The target is a HicB-like antitoxin of toxin-antitoxin system domain-containing protein from Acidobacteriota, possibly just one domain of it.

Target sequence: MAELSYRVFYERLAEGGYQVIVPALPEIITYGRTLDEAREMAQDAILCHIKGLLKDGEEIPEDSSLSGPPICEELQVSV

Starting design: QSYLERFRELFEYYAPRFPSPSVLEIARTLARRFETVIERRERAVARARAAGDEAALARAQSRLERILPSAEGVFDFLANSQ

A model of the two together, with the target as the first chain:
Amino acid sequence: MAELSYRVFYERLAEGGYQVIVPALPEIITYGRTLDEAREMAQDAILCHIKGLLKDGEEIPEDSSLSGPPICEELQVSV
Amino acid sequence: QSYLERFRELFEYYAPRFPSPSVLEIARTLARRFETVIERRERAVARARAAGDEAALARAQSRLERILPSAEGVFDFLANSQ
Repeated sequence: MAELSYRVFYERLAEGGYQVIVPALPEIITYGRTLDEAREMAQDAILCHIKGLLKDGEEIPEDSSLSGPPICEELQVSV
Repeated sequence: QSYLERFRELFEYYAPRFPSPSVLEIARTLARRFETVIERRERAVARARAAGDEAALARAQSRLERILPSAEGVFDFLANSQ
């Protein structure tokens, strides 16, 4: 059994909850009411998508951002 | 009937079944992403067909065909949310 890893971004929606974005698998479109639910939905959707690719004999896309997570920082400016 | 038209029919089926205006708006946000992906996949099918690349065509068609079941699953989940 191979281990696969994909970066996932969770974007909060104005209506509440989080939509899921998987840059390497743009077909993955799902949602959760909480971050925990969105994570579970993302894991399930990714697994289902990969199983479909395997069934069809397609190559499994690699996560192109394997060099590390995005860097986030806060900058202070004076106006 | 194109996949984009089929997707729009799927959304119209679910639209009155979402439990609240907030859930409907969440579904609309996700629907715009589904339409974008469908359009890109339809263009990929067209490119593979024009190139005569049968392996690429089969892959592109398979990816396009899977979008509607995936969208249905998401909309069904939202329609049954509280």

This 82-residue minibinder meets the target with its second and third helices. Helix 2 lies across target L13, E15, Q19 and the loop from E27 to Y31, with binder R33 hydrogen bonding to both side chain and backbone atoms. Helix 3 sets arginines against target E27, D56 and E58, and hydrophobic side chains against target T30, Y31 and M41. All structures and binding outcomes here are computational estimates, and none has been measured.

## Design 1

Four mutations come together: F to L at position 34, R to E at 59, F to Y at 77 and L to F at 78. The old residues touch target I29, E58, M41 and Y31, respectively. Here's what the set does: it sharply lowers predicted affinity. No reliable pose emerges. E59 may repel target E58, but no single mutation can be blamed.

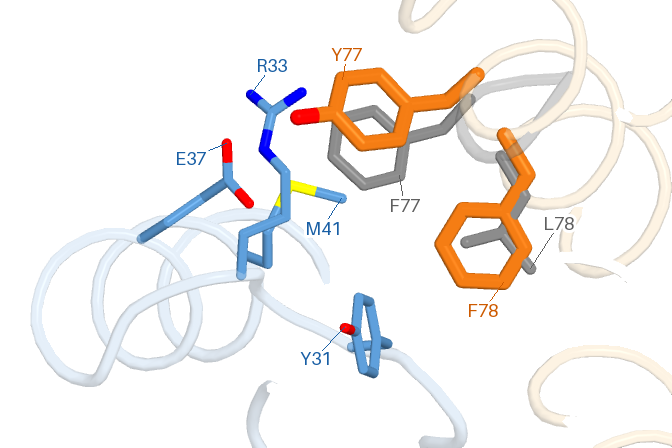
Binder F77Y and L78F overlaid on the earlier pose near target Y31, R33, E37 and M41, with old side chains gray, new ones orange and target residues blue. Each close-up shows one of several predicted models, with close polar atoms joined by dashes; the text follows the consensus of the predictions, so the two can differ.

## Design 2

The mutation is I to Y at position 26, in helix 2, where isoleucine nestles against target L13, E15 and Y31. Summed up briefly, the prediction is far worse. The binder has no convincing placement. A rigid, polar-tipped ring may fit this patch less well than a compact aliphatic group.

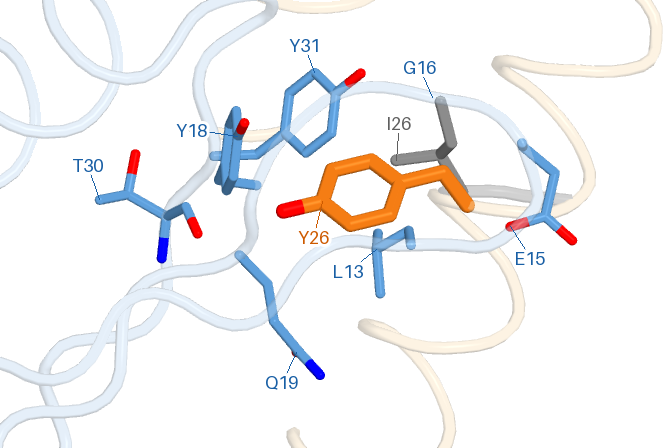
I26Y overlaid on the earlier pose near target L13, E15 and Y31.

## Design 3

This design pairs R to Q at position 41 with I to L at 67. R41 forms a salt bridge with target E27, while I67 has no stable contact. With both mutations, the modelled complex seems more tightly bound, and this becomes the running best. Q41 gives up the contact, and L67 now rests against E27. Leucine's shape may reach that side chain better, though the two effects cannot be separated.

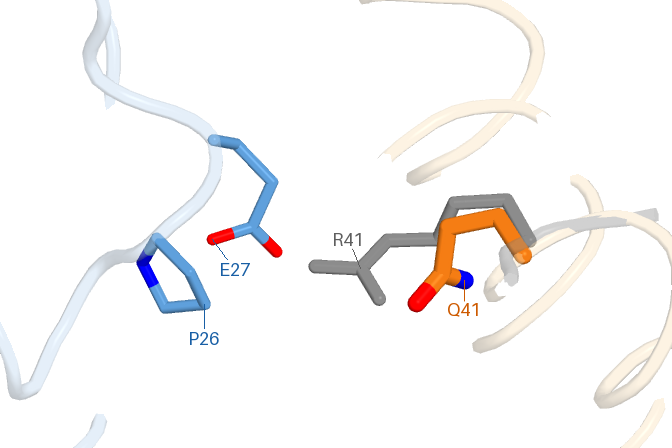
R41Q beside target P26 and E27.

## Design 4

The mutation is V to T at position 37, where the helix 2 valine leans on target E27. Predicted engagement of the target wanes greatly, and no dependable pose is found. Threonine is about the same size, so the likely cost is putting a hydroxyl where a methyl was packed.

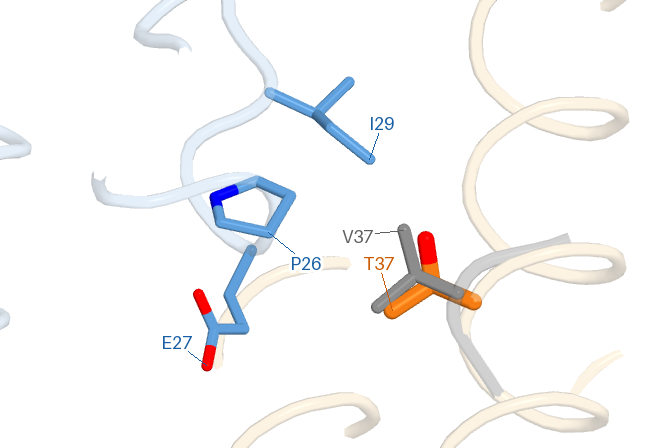
V37T overlaid on the earlier pose near target P26, E27 and I29.

## Design 5

Next is F to E at position 34, whose ring lies against target I29. For predicted binding, this is strongly unfavorable. The complex has no trustworthy arrangement. Glutamate probably removes hydrophobic cover from I29 while bringing negative charge near target E27.

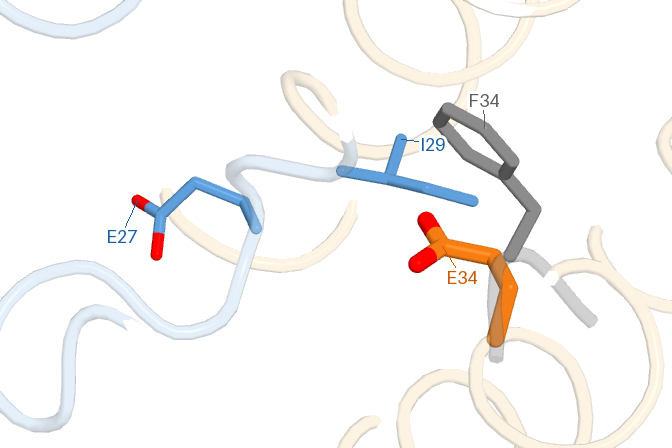
F34E with target E27 and I29.

## Design 6

The mutations are T to I at position 29 and S to R at 70. T29 grazes target L13 and Q19, and S70 grazes target E27. Together they cut predicted affinity steeply, leaving no credible pose. Such light original contacts do little to explain the loss.

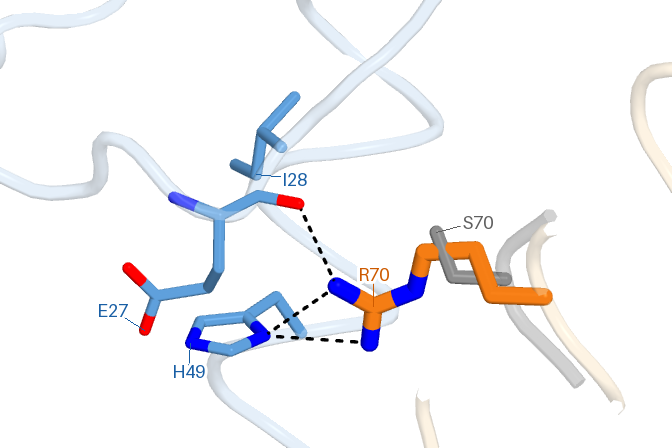
S70R near target E27, I28 and H49.

## Design 7

Here S to H at position 22 accompanies L to R at 67. S22 just brushes target E15, and L67 rests on target E27. The computed verdict is much worse, with no settled pose. Arginine might seem a natural partner for E27, but it may fit poorly in leucine's space. The histidine could also be responsible.

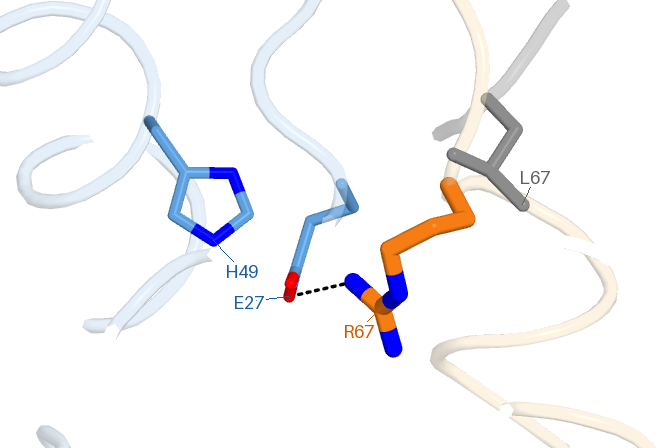
L67R near target E27 and H49.

## Design 8

The mutations are R to H at position 33 and R to L at 59. Binder R33 hydrogen bonds to target Q19 and the backbone of V20 and I28, and lies against Q19 and I29. R59 only skims target E58. With this pair, the predicted complex seems far more loosely bound.

H33 keeps a bond to Q19 and contact with I29 but loses the backbone bonds, and L59 has no steady partner. The binder shifts, parting I26, L30 and V37 from target L13, I29 and E27, respectively. Histidine is plausibly too short to replace arginine.

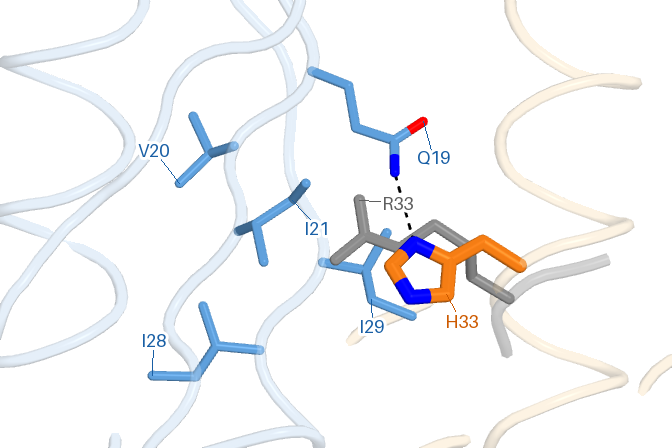
R33H with target Q19, V20, I28 and I29.

## Design 9

R to L at position 33 is tried alone, replacing the arginine bonded to target Q19 and the backbone. Modelled engagement falls off sharply, and no reliable pose remains. Leucine cannot donate side chain hydrogen bonds, which suggests that hydrophobic contact is not enough here.

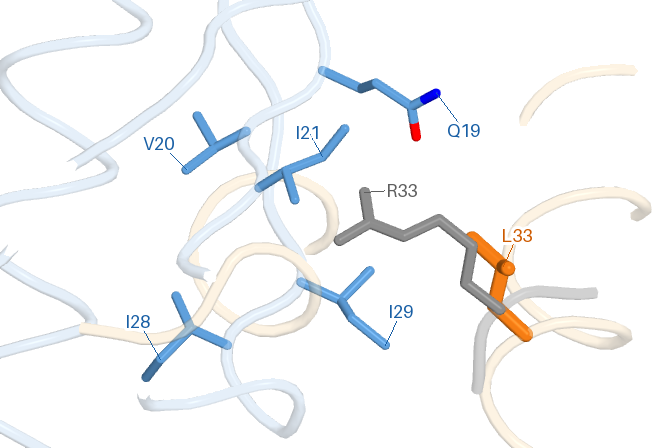
R33L overlaid on the earlier pose near target Q19, V20, I28 and I29.

## Design 10

R to F at position 33 is combined with R to F at 66. The first arginine bonds to target Q19 and the backbone, and the second forms salt bridges with target D56 and E58. The pair is predicted to be highly unfavorable, with no convincing placement. Neither ring can supply those polar interactions. Since losing binder R33 can be costly by itself, R66's share is unknown.

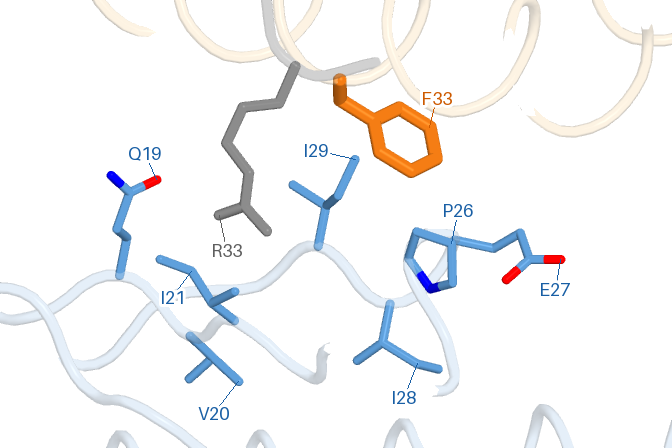
R33F overlaid on the earlier pose near target Q19, V20, I28 and I29.

## Design 11

The mutation is L to Y at position 67, the helix 3 leucine against target E27. What it does is lower predicted affinity drastically, leaving the pose unresolved. The space beside E27 may be too confined for a ring, which would also fit the result with the long arginine.

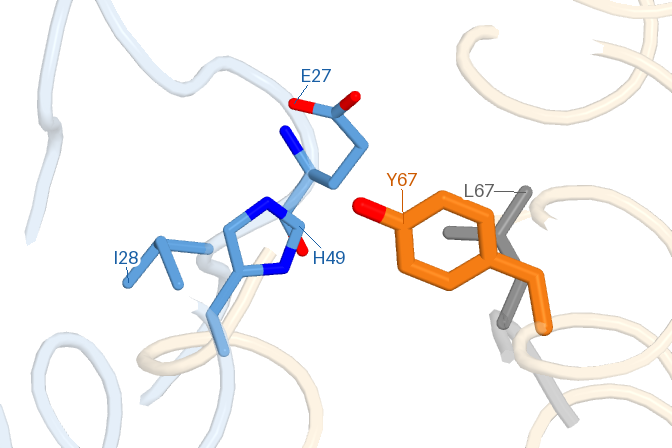
L67Y overlaid on the earlier pose near target E27, I28 and H49.

## Design 12

T to I at position 29 now comes alone, where threonine lightly touches target L13 and Q19. In short, the prediction is far worse. I29 in the binder still brushes Q19, but binder R33 loses its bond to the backbone of target I28. The larger side chain may disturb that arginine, one helical turn away. This mutation could account for design 6, leaving S to R at 70 unjudged.

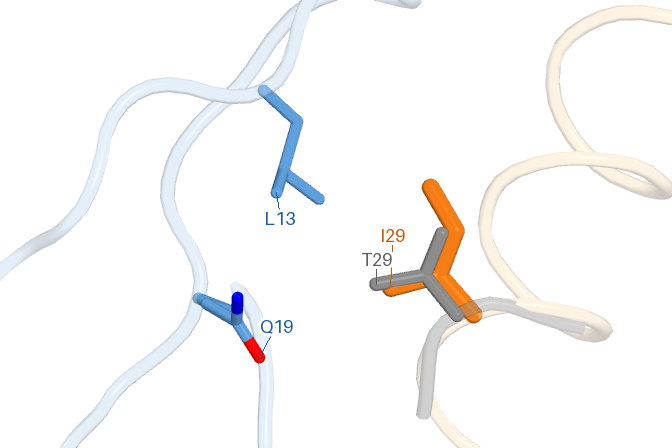
Binder T29I beside target L13 and Q19.

## Design 13

The mutation is F to R at position 77, late in helix 3, where the ring contacts target M41. With arginine, the modelled complex seems more tightly bound, and it becomes the running best. R77 keeps the M41 contact, hydrogen bonds to target T30 and the backbone of Y31, and forms a salt bridge with target E37. Its aliphatic stem apparently does the ring's job while its charged tip finds polar partners.

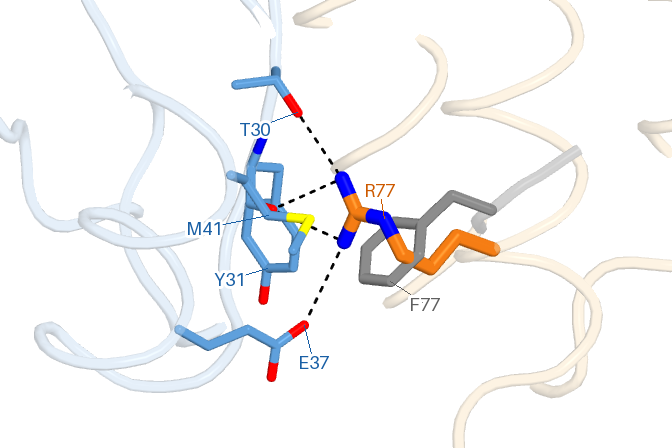
F77R with target T30, Y31, E37 and M41.

## Design 14

The mutations are S to P at position 22, P to A at 69, S to M at 70 and Q to N at 82. In the running best, S22 touches target E15, P69 and S70 have no lasting contacts, and Q82 grazes target R33. Predicted engagement intensifies, and all four are carried forward in the new running best.

M70 reaches target I28 and I29, while the other positions keep much the same contacts. Added hydrophobic packing is a plausible reason, and removing a proline may steady helix 3, but neither is tested alone.

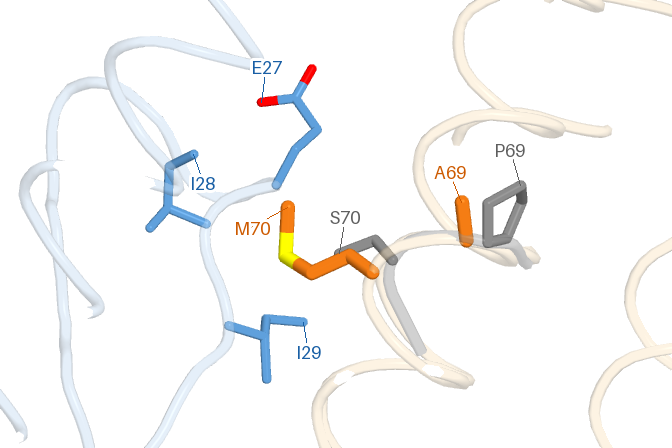
S70M and P69A near target E27, I28 and I29.

## Design 15

This design combines I to W at position 26 with S to R at 62. I26 contacts target L13, E15 and Y31, and S62 hydrogen bonds to target D56. The combination is unfavorable for predicted binding.

W26 spreads over target L13, A14, G17, Y31 and R33 and bonds to the A14 backbone, while R62 forms a salt bridge with D56. Binder T29 gains contact with L13, and V74 and R77 with Y31, but both W26 and E25 lack contact with E15. The richer contacts do not explain the decline, though fitting the large ring may carry a cost.

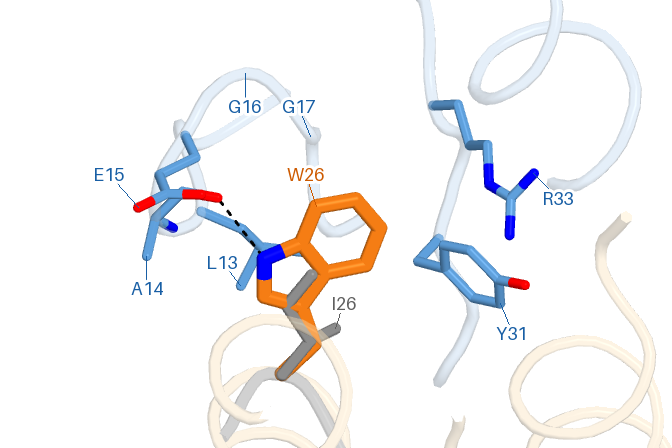
I26W with target L13, A14, E15, G17, Y31 and R33.

## Design 16

The mutation is L to T at position 78, where leucine lies against target Y31. It leaves predicted affinity about unchanged, so the running best stays. T78 only skims Y31, while binder S81 gains contact with target R33. Either that compensates or the leucine contributes little.

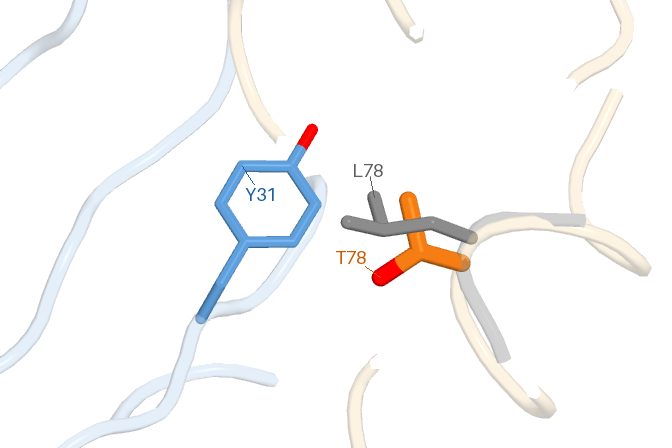
L78T beside target Y31.

## Design 17

Next is I to V at position 26, trimming the side chain that touches target L13, E15 and Y31. In a word, the prediction is neutral, and isoleucine stays. V26 loses E15 but keeps L13 and Y31, suggesting that a small branched group provides the packing that matters.

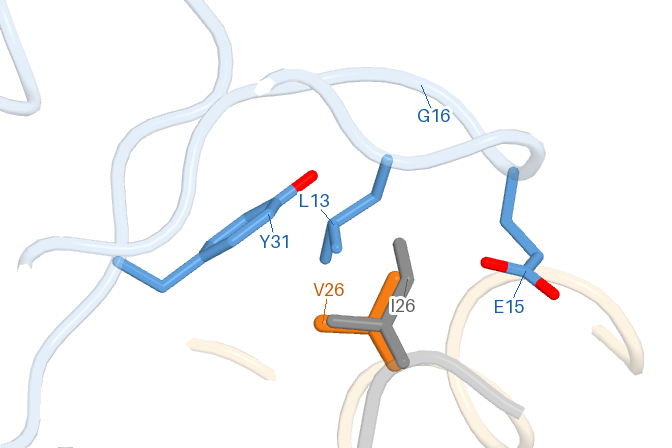
I26V with target L13, E15 and Y31.

## Design 18

The mutations are E to W at position 25, L to S at 67, M to W at 70 and V to A at 74. The old residues contact target E15, E27, the I28 and I29 pair, and T30, respectively. With all four, the computed complex seems much more loosely bound.

W25 still touches E15, but S67 and A74 lose their contacts. W70 bonds to the backbone of target I29 and lies against target A45 and C48, and binder R77 loses its E37 salt bridge and Y31 backbone bond. Shrinking two side chains around a bulkier one probably unsettles helix 3, though no mutation is isolated.

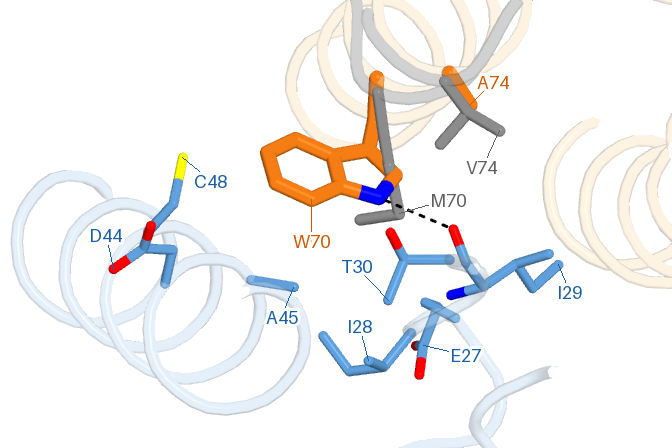
M70W and V74A near target I28, I29, T30, A45 and C48.

## Design 19

The mutation is E to R at position 25, where glutamate sits against the like-charged target E15. Predicted engagement persists at about the same level, so the mutation is not kept. R25 retains the contact and adds a salt bridge, which may be too exposed to water to be worth much.

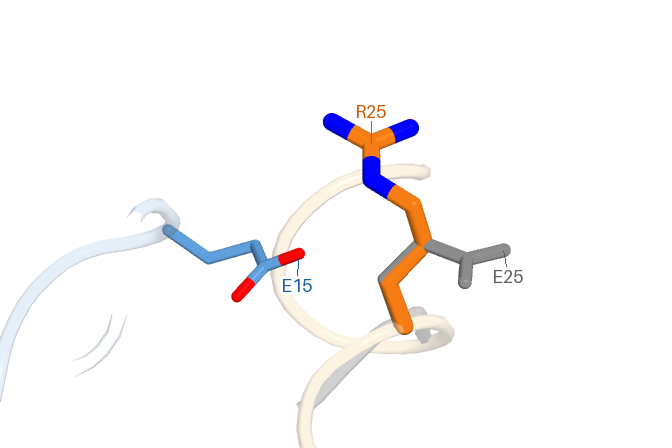
R25 from the E25R mutation beside target E15.

## What this target wants

The overall best is design 14, which also carries the mutations from designs 3 and 13. It has a confidently modelled interface and is predicted to bind far better than the start.

Final design: QSYLERFRELFEYYAPRFPSPPVLEIARTLARRFETVIERQERAVARARAAGDEAALARAQSRLERLLAMAEGVFDRLANSN

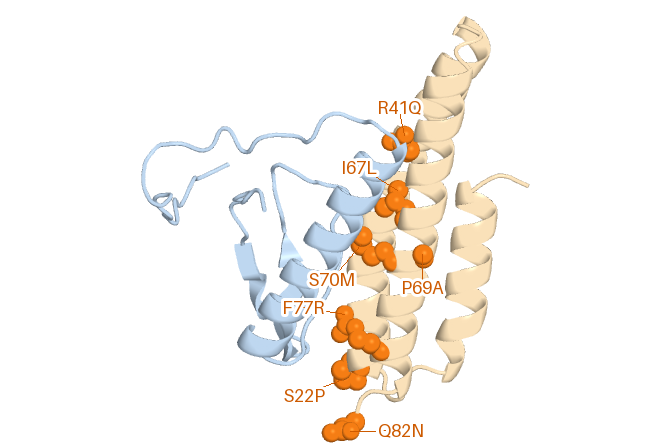
The final complex, with the target pale blue, the binder pale orange and side chains that differ from the start as orange spheres.

The predictions favor a binder that covers the target's E27 to Y31 loop with well-fitted hydrophobic side chains and anchors it with arginines. Binder R33 supplies hydrogen bonds to target Q19 and the backbone, and R77 combines packing against target M41 with bonds to T30, Y31 and E37. Binder R63 and R66 pair with target E27, E58 and D56, though their individual worth is untested.

For packing, the favored binder residues are isoleucine or valine at 26, phenylalanine at 34, valine at 37 and leucine at 67. L30, M70 and V74 complete that face, with less direct evidence. Position 29 does better with threonine than isoleucine, while 25 tolerates either charge and 78 accepts threonine.

The predictions argue against replacing binder R33, putting polar groups at 34 or 37, and placing aromatic rings at 26 or 67. Extra contacts or a new salt bridge do not by themselves ensure better predicted binding.